The starting design is an antibody Fv modelled against helices and adjoining loops of the periplasmic divalent cation tolerance protein CutA from Cytophagales.

Target sequence: MVLIYVSLQKDAQASDVAELLLKSRLANHINIIHNIECMVYENDQITRSSETILLIKTKALLYKQIEEKLLNLQLQPAPKIFSAPMTQIEADYHDYLLKDTIKV

Starting design: VH: QVQLQQSGPGLVKPSQTLSLTCGISGDSINSKFIAWNWLRQSPSRGLEWLGRTNLKLGGQNDYAVSMKSRITINPDTSRNQFSLQLNSVTPEDTAVYYCARQAIDFDLSEEPGLHVWGRGTLVTVSS VL: QSVLTQPPSASGTPGQRVTISCSGSSSNIGKYEVNWYQQVPGKPPKLLIYYDNQRPSGVSDRFSGSKSGTSASLAISGLQSEDEADYYCEAYDSSLGELVFGGGTKLTVL

Predicted structure:
Amino acid sequence: MVLIYVSLQKDAQASDVAELLLKSRLANHINIIHNIECMVYENDQITRSSETILLIKTKALLYKQIEEKLLNLQLQPAPKIFSAPMTQIEADYHDYLLKDTIKV
Amino acid sequence: QVQLQQSGPGLVKPSQTLSLTCGISGDSINSKFIAWNWLRQSPSRGLEWLGRTNLKLGGQNDYAVSMKSRITINPDTSRNQFSLQLNSVTPEDTAVYYCARQAIDFDLSEEPGLHVWGRGTLVTVSS
Amino acid sequence: QSVLTQPPSASGTPGQRVTISCSGSSSNIGKYEVNWYQQVPGKPPKLLIYYDNQRPSGVSDRFSGSKSGTSASLAISGLQSEDEADYYCEAYDSSLGELVFGGGTKLTVL
């Protein structure tokens, strides 16, 4: 199981992207965190912007399919994507997250 | 069956604005994960992508870097069409102009890429 | 200069197999799917291959596509006189934010 973190620069995209991933059965549950503050150090200054985050909890073997799907949307700016291993998961939640996802 | 119907003048004077329209039948300009593109083709530059609009992904417009200062693509949802405006034209803008439908989502049984094209409109820029 | 590089011409005789190369970079072909278009003179381009190697309905199985690294290839087997056309490769480029094309390859059937 992995947690996939997707950062979108345009909040208006989040619902359509999440719907695409769910309808493709690449995940059964996606959290959307709207309009988070992003602060970066760049060119000797601190800049502030807004981001919207998709948290996708799914099978590790589905990461590449999710990445490919997101890239094929040709979003501009491109989404920032990474995954982290879920090392411990409560058993009923683990079974829930696997339900109705593509078999791998 | 999706079809694209181009219209607009075939002759434009230098320094004026080139204006073309692409009508959509058999689909909606608001279709999810569809981008609506303008391209052109000339003997000297070959096939050249100009820009696109995609209303459902936050109304995203993408323009070729070389065209950004002069180009506008406008969706018109009430007429189910989209337009190209290219400002300050020169004879080097003489080309056949195409509109094209691009499917971006492969899992919805759509053929991706530029799978439906208009018939082309020759636009000559000359005084 | 086109972003994607194709040979300007290719030729073959009826029945032969011909390949057309398309060279790009990590920001386009190395990351995104390649499409191929066939253009007969006087007509708009027609989608021939999508998603690197898939054929639209109505396209002969004599046409096949492949991709390796930052390069793609279109193969035409059993070459026929009606295959004489211009062929373009296309991909999205994330560094430019654009669809980018090859310069086109004029295929002649001898």

Every structure and outcome here is a computer prediction, not a measurement. Binder residues are marked heavy or light and numbered sequentially along each chain; unmarked residues belong to the target.

Heavy Phe33, Leu57 and Ile104 cover target Leu20, Leu73 and Leu75, while light Lys31 and Tyr32 rest on target Leu71. Salt bridges join heavy Lys32 to target Asp16 and Glu19, and heavy Asp105 and Asp107 to target Lys69. Heavy Arg52, heavy Gln102 and light Tyr92 gather around target Gln74. This design is the first template, the running best against which each round is judged.

Round 1 makes heavy p.Asp105Ala in CDR-H3, where the aspartate lies against Leu20 and pairs with Lys69. Is the variant at least as good as the template?

Prediction: Yes, it roughly matches it, and the template stays. Alanine only grazes Leu73, and heavy Gln60 loses its hydrogen bond to Gln13. A new backbone hydrogen bond from heavy Phe106 to Lys69 may help compensate.

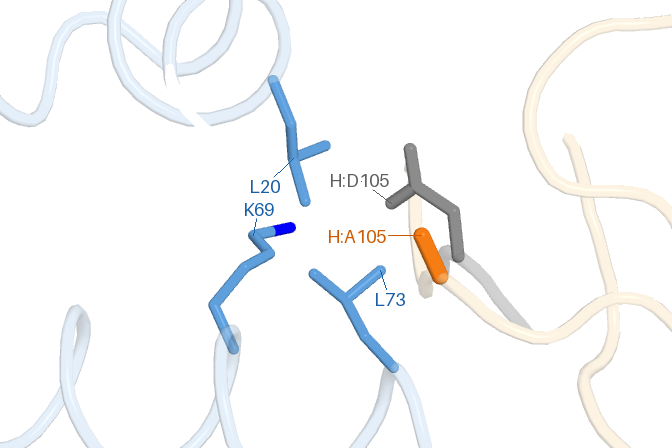
Heavy p.Asp105Ala with target Leu20, Lys69 and Leu73, showing the old side chain in gray, the new in orange and target residues in blue. In every panel, a dashed line is a polar contact in that particular model; a bond that most other predictions lack is treated as absent in the text.

Round 2 combines heavy p.Arg52Met and p.Phe106Ser. The CDR-H2 arginine hydrogen-bonds to the backbone and side chain of Gln74; the CDR-H3 phenylalanine brushes Asn72. Gain, loss or no change?

Prediction: Loss. Neither new residue keeps a steady contact, and the salt bridge from heavy Asp107 to Lys69 disappears. Methionine cannot replace arginine's hydrogen bonds, a plausible cause, though serine may contribute.

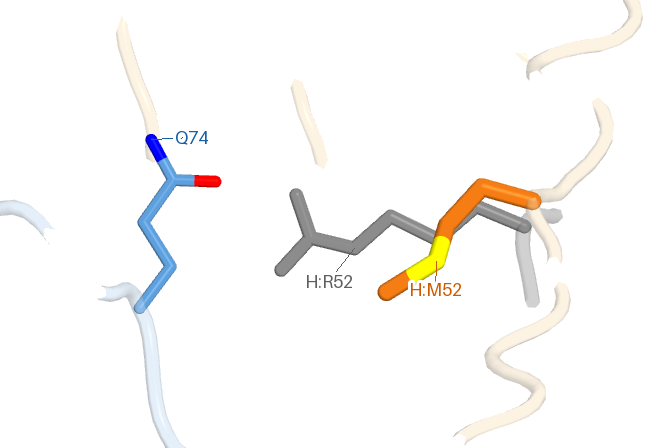
Heavy p.Arg52Met with target Gln74.

Round 3 makes light p.Ser94Leu in CDR-L3, where serine just reaches Gln76. Is complex formation favoured or disfavoured?

Prediction: Neither, so serine stays. Leucine meets Ala78 and makes a backbone hydrogen bond to Gln76, but these extra contacts bring no evident benefit.

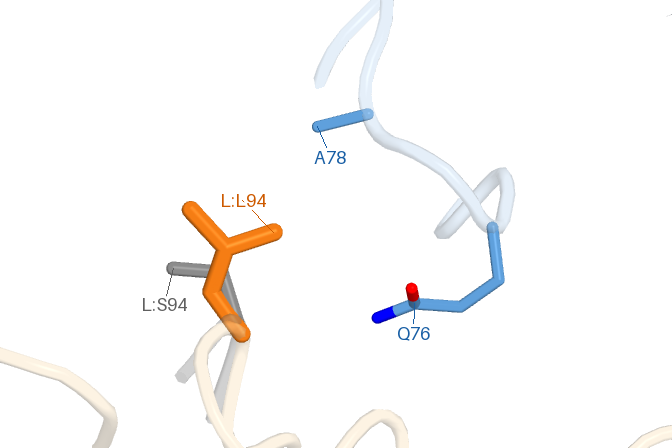
Light p.Ser94Leu with target Gln76 and Ala78.

Round 4 pairs light p.Tyr32Thr and p.Glu33Ser in CDR-L1. The tyrosine rests on Leu71, and the glutamate skims Asn72. Is the effect on affinity positive, negative or null?

Prediction: Positive, and both substitutions enter the template. Threonine still covers Leu71, while serine hydrogen-bonds to Asn72 through both backbone and side chain. Those bonds may help, as may removing a negative charge near Glu68, but neither substitution is tested alone.

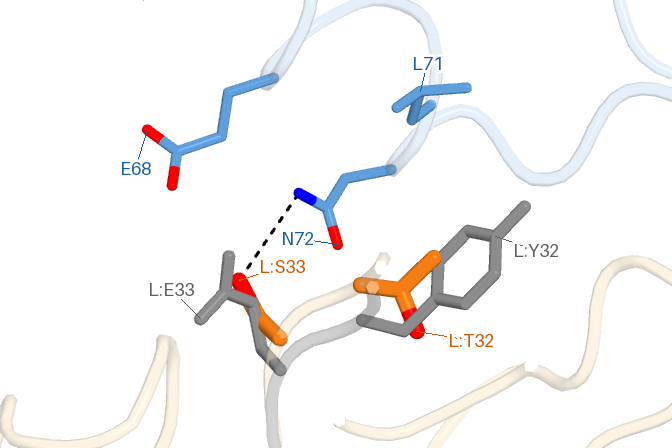
Light p.Glu33Ser and p.Tyr32Thr with target Glu68, Leu71 and Asn72.

Round 5 combines heavy p.Arg52Ala with light p.Thr32Phe and p.Tyr92His. The arginine holds Gln74 and the threonine touches Leu71; the CDR-L3 tyrosine lies against Gln74 and Gln76, hydrogen-bonding to the latter. Does this strengthen or weaken the complex?

Prediction: It weakens it greatly. No reliable pose emerges, so new contacts cannot be read. Removing two partners of Gln74 together is a possible cause.

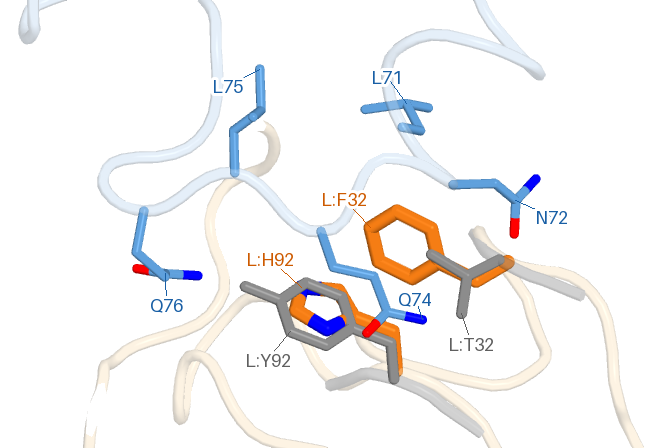
Light p.Tyr92His and p.Thr32Phe, overlaid on the template's pose, with target Leu71, Asn72 and Gln74 to Gln76.

Round 6 makes heavy p.Leu57Val and p.Asp105Glu. The CDR-H2 leucine sits on Leu75; the aspartate contacts Leu20 and Leu73 and pairs with Lys69. Does the variant reach the template's standard?

Prediction: Yes, it about equals it, without replacing it. Valine makes only glancing contacts, and glutamate keeps Leu20 but loses the salt bridge. As in round 1, that bridge appears dispensable.

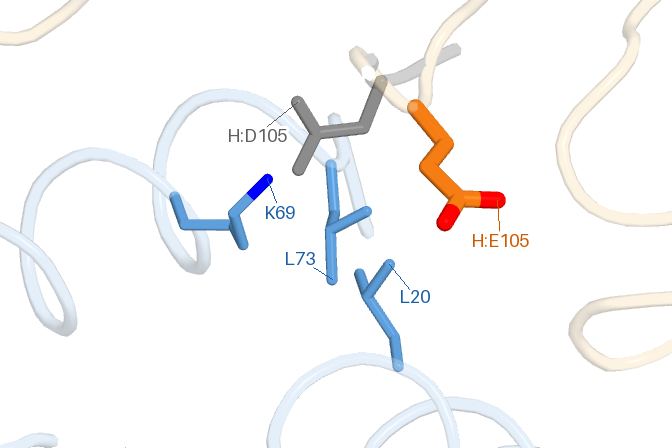
Heavy p.Asp105Glu with target Leu20, Lys69 and Leu73.

Round 7 joins heavy p.Lys32Arg and p.Gln60Glu to light p.Tyr92Arg. The CDR-H1 lysine pairs with Asp16 and Glu19, the CDR-H2 glutamine grazes Lys10, and the tyrosine engages Gln74 and Gln76. Gain, loss or no change?

Prediction: A large loss. The binder cannot be placed with confidence, leaving no contacts to interpret. Exchanging the aromatic ring for a flexible, charged side chain may be costly, but its effect is not isolated.

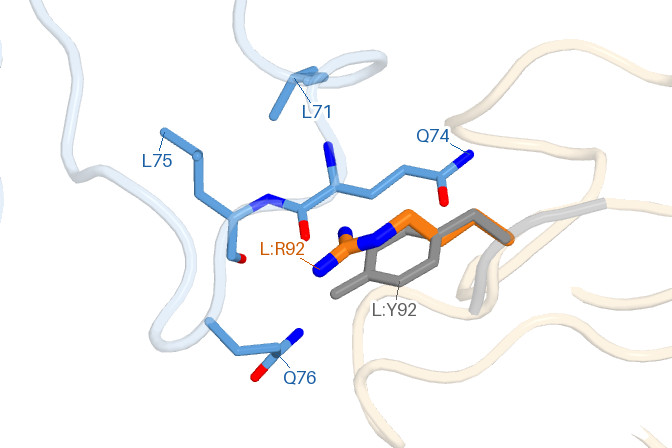
Light p.Tyr92Arg, overlaid on the template's pose, with target Leu71 and Gln74 to Gln76.

Round 8 makes heavy p.Arg52Gln with light p.Thr32Ser and p.Tyr92Phe. The arginine bonds to Gln74, the threonine meets Leu71, and the tyrosine spans Gln74 and Gln76. Is complex formation favoured or disfavoured?

Prediction: Strongly disfavoured. The new glutamine and serine scarcely reach the target, and light Lys31 leaves Leu71. Phenylalanine retains Gln74 but has no hydroxyl to bond with Gln76. These losses probably add up.

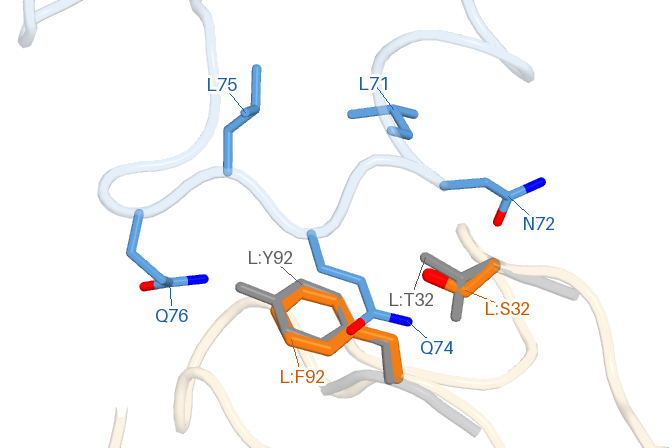
Light p.Tyr92Phe and p.Thr32Ser with target Leu71, Asn72 and Gln74 to Gln76.

Round 9 makes heavy p.Gly58Asn in CDR-H2, where glycine lightly touches Ala12 and Gln13. Is the effect on affinity positive, negative or null?

Prediction: Positive, and the substitution joins the template. Asparagine hydrogen-bonds to Gln13, lies against Leu75 and adds a backbone hydrogen bond to Lys10. A polar side chain apparently fills useful space here, outweighing the lost bond from heavy Arg52 to the Gln74 backbone.

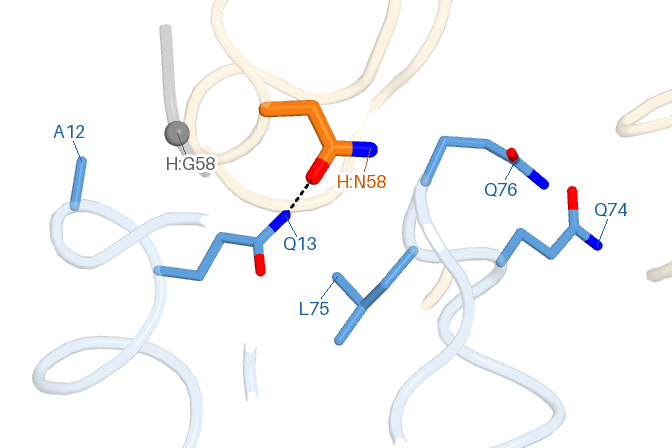
Heavy p.Gly58Asn with target Ala12, Gln13 and Gln74 to Gln76.

Round 10 combines heavy p.Leu57Asp and p.Phe106Thr with light p.Thr32Ser. The leucine now covers Gln13, Asp16 and Leu75, the phenylalanine Leu73, and the threonine Leu71. Does this strengthen or weaken the complex?

Prediction: It weakens it sharply. All three positions lose their packing, and heavy Asn58 loses its bonds to Lys10 and Gln13. Reduced nonpolar cover is a likely reason, perhaps compounded by placing an acid near Asp16.

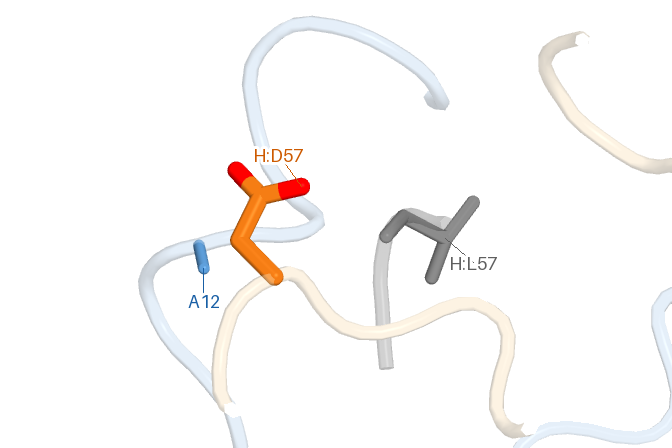
Heavy p.Leu57Asp with target Ala12, the template overlaid on the variant's pose.

Round 11 makes light p.Ser33Glu and p.Tyr92Phe. The serine bonds twice to Asn72; the tyrosine rests on Gln74 and bonds to Gln76. Is the variant at least as good as the template?

Prediction: No, it falls far short. Both new residues pack against the target, but both side-chain hydrogen bonds vanish, and glutamate sits close to Glu68. Lost bonding and charge repulsion may each contribute.

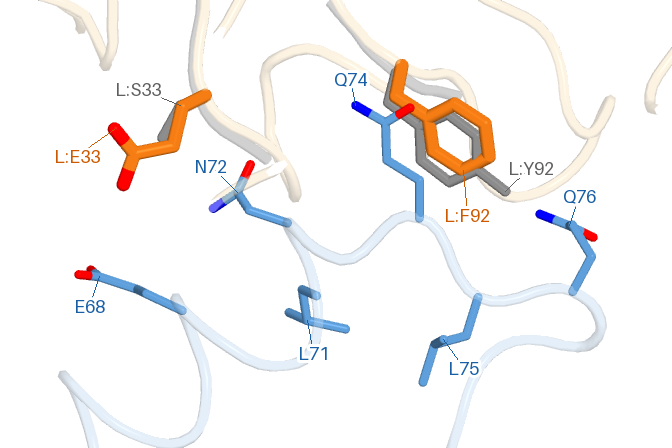
Light p.Tyr92Phe and p.Ser33Glu with target Glu68, Leu71, Asn72 and Gln74 to Gln76.

Round 12 makes light p.Tyr92Asp alone, replacing the ring that meets Gln74 and the hydroxyl that reaches Gln76. Gain, loss or no change?

Prediction: A large loss, attributable to this one substitution. There is no dependable pose to inspect, but a short, charged side chain presumably supplies neither tyrosine's surface nor its reach.

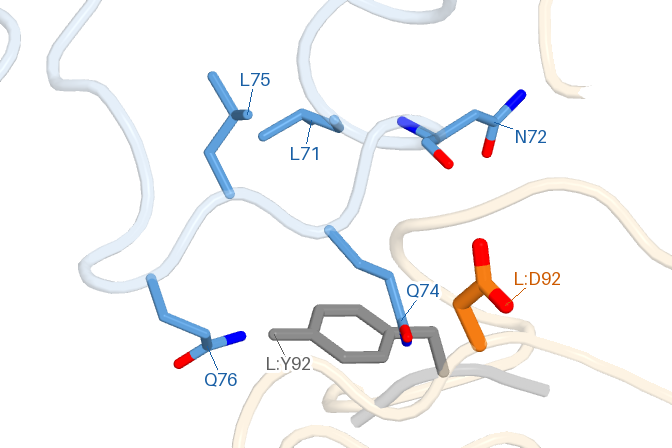
Light p.Tyr92Asp with target Leu71, Asn72 and Gln74 to Gln76.

Round 13 combines heavy p.Gln60Arg and p.Phe106Val with light p.Ser33Asp. The glutamine brushes Lys10, the phenylalanine covers Leu73, and the serine bonds to Asn72. Is complex formation favoured or disfavoured?

Prediction: Strongly disfavoured. Aspartate preserves both bonds to Asn72, but arginine brings positive charge near Lys10, and valine gives up Leu73. Repulsion and poorer packing are plausible causes, though the three effects cannot be separated.

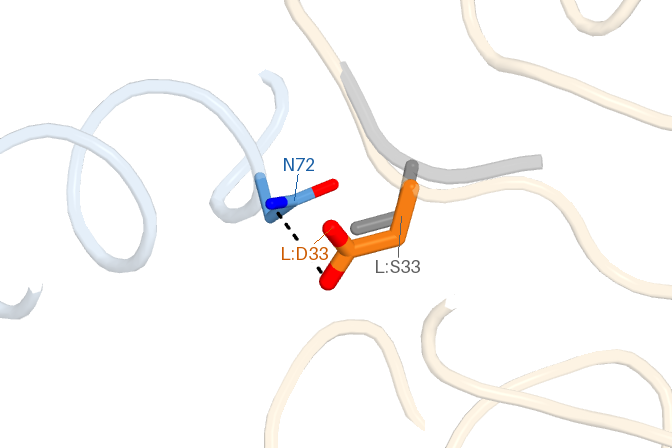
Light p.Ser33Asp with target Asn72.

Round 14 makes heavy p.Lys32Arg with light p.Ser94Thr and p.Gly97Ala. The lysine bridges to Asp16 and Glu19, while both CDR-L3 residues skim Gln76. Is the effect on affinity positive, negative or null?

Prediction: Positive, and all three enter the template. Arginine keeps only the Asp16 bridge, threonine reaches Leu71, and alanine still skims Gln76. Light Lys67, in the framework, gains a salt bridge to Glu68. That bridge and the added packing may explain the gain, but no single substitution can be credited.

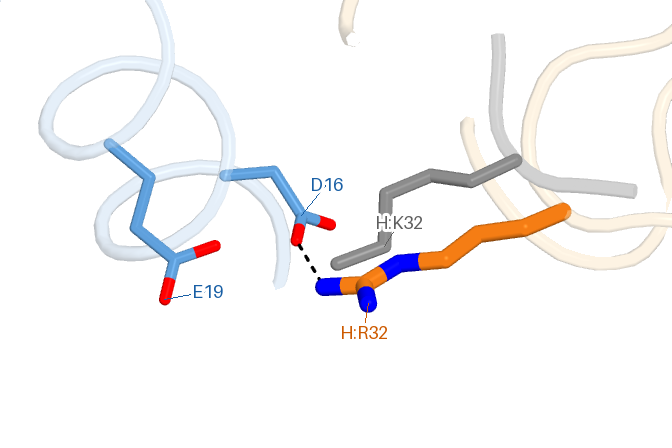
Heavy p.Lys32Arg with target Asp16 and Glu19.

Round 15 makes light p.Tyr92Ala, where tyrosine still lies on Gln74 and bonds to Gln76. Does this strengthen or weaken the complex?

Prediction: It weakens it greatly. Alanine touches Gln74, but the Gln76 bond disappears, as does the bond from heavy Gln102 to Gln74. Contacts gained elsewhere do not compensate, suggesting that tyrosine helps seat this target loop between the two chains.

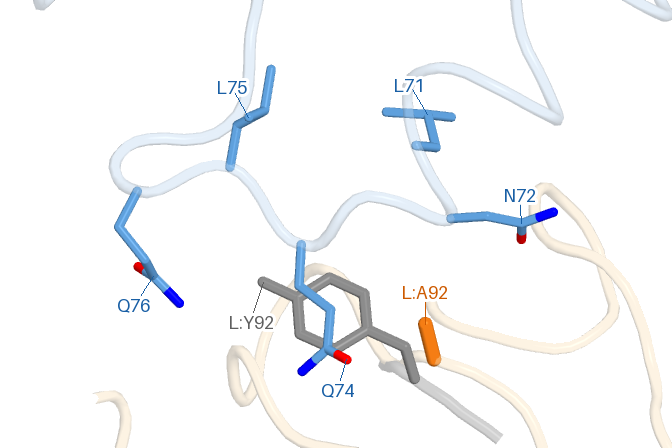
Light p.Tyr92Ala with target Leu71, Asn72 and Gln74 to Gln76.

Round 16 makes heavy p.Leu57Phe, where leucine rests on Leu75. Does the variant reach the template's standard?

Prediction: Yes, it roughly matches it, and leucine stays. The ring spreads over Gln13, Asp16 and Leu75 without clear benefit, so this position seems to tolerate nonpolar side chains of several sizes.

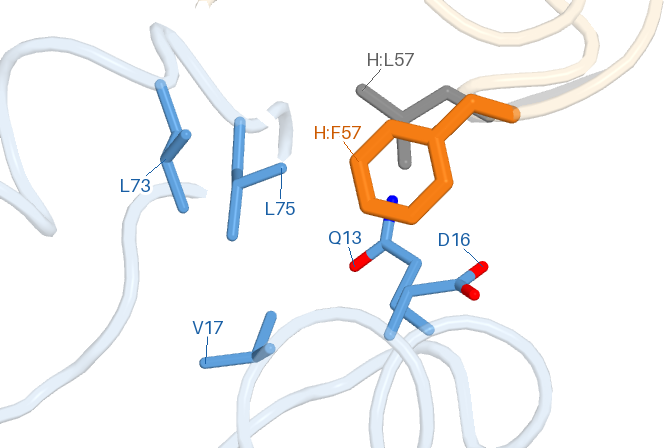
Heavy p.Leu57Phe with target Gln13, Asp16, Val17, Leu73 and Leu75.

Round 17 combines heavy p.Phe33Leu with light p.Ser33Ala and p.Leu99Ile. The CDR-H1 phenylalanine lies against Asp16, the serine bonds to Asn72, and the CDR-L3 leucine grazes Gln74. Gain, loss or no change?

Prediction: Loss. Heavy Leu33 has no lasting contact, alanine keeps only the backbone bond to Asn72, and isoleucine still grazes Gln74. The bond from heavy Gln60 to Lys10 and the bridge from light Lys67 to Glu68 also go, so the cost is probably shared.

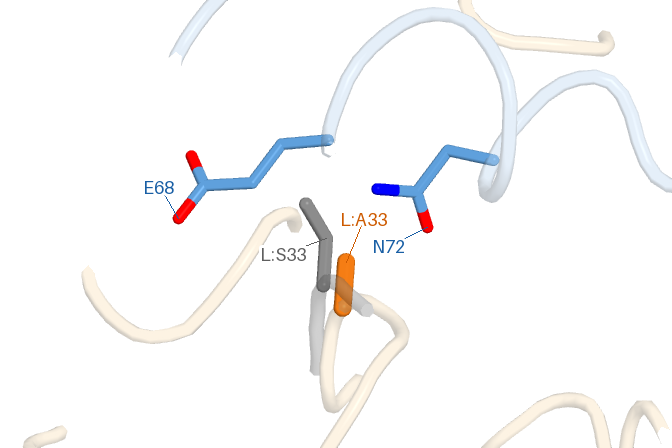
Light p.Ser33Ala with target Glu68 and Asn72.

The best design is the round 14 template, carrying heavy p.Lys32Arg and p.Gly58Asn with light p.Tyr32Thr, p.Glu33Ser, p.Ser94Thr and p.Gly97Ala. It is predicted to be far better than the start, with moderate confidence in its interface.

Final design: VH: QVQLQQSGPGLVKPSQTLSLTCGISGDSINSRFIAWNWLRQSPSRGLEWLGRTNLKLNGQNDYAVSMKSRITINPDTSRNQFSLQLNSVTPEDTAVYYCARQAIDFDLSEEPGLHVWGRGTLVTVSS VL: QSVLTQPPSASGTPGQRVTISCSGSSSNIGKTSVNWYQQVPGKPPKLLIYYDNQRPSGVSDRFSGSKSGTSASLAISGLQSEDEADYYCEAYDTSLAELVFGGGTKLTVL

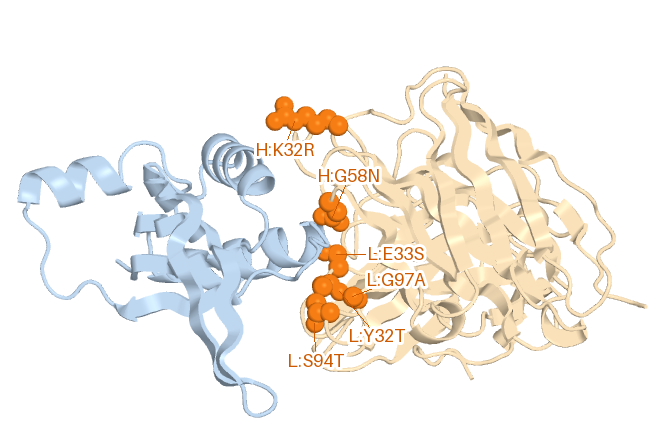
The final complex, with the target pale blue, the binder pale orange and side chains that differ from the start as orange spheres.

Against this target, the predictions most clearly favour tyrosine at light 92, packing against Gln74 and bonding to Gln76; every variant replacing it fares far worse. They also favour asparagine at heavy 58, bonding to Lys10 and Gln13. Evidence from combined substitutions supports arginine at heavy 52 for Gln74, a small neutral hydrogen-bonding residue at light 33 for Asn72, threonines at light 32 and 94 against Leu71, and phenylalanines at heavy 33 and 106 over the patch around Asp16 and Leu73.

There is more freedom at heavy 57, which accepts several nonpolar residues, at heavy 105, which can spare its salt bridge, and at heavy 32, where lysine or arginine pairs with Asp16. The predictions argue against stripping hydrogen bonds from Gln74 and Gln76, shrinking several packing residues together, and placing negative charge beside Glu68 or positive charge beside Lys10.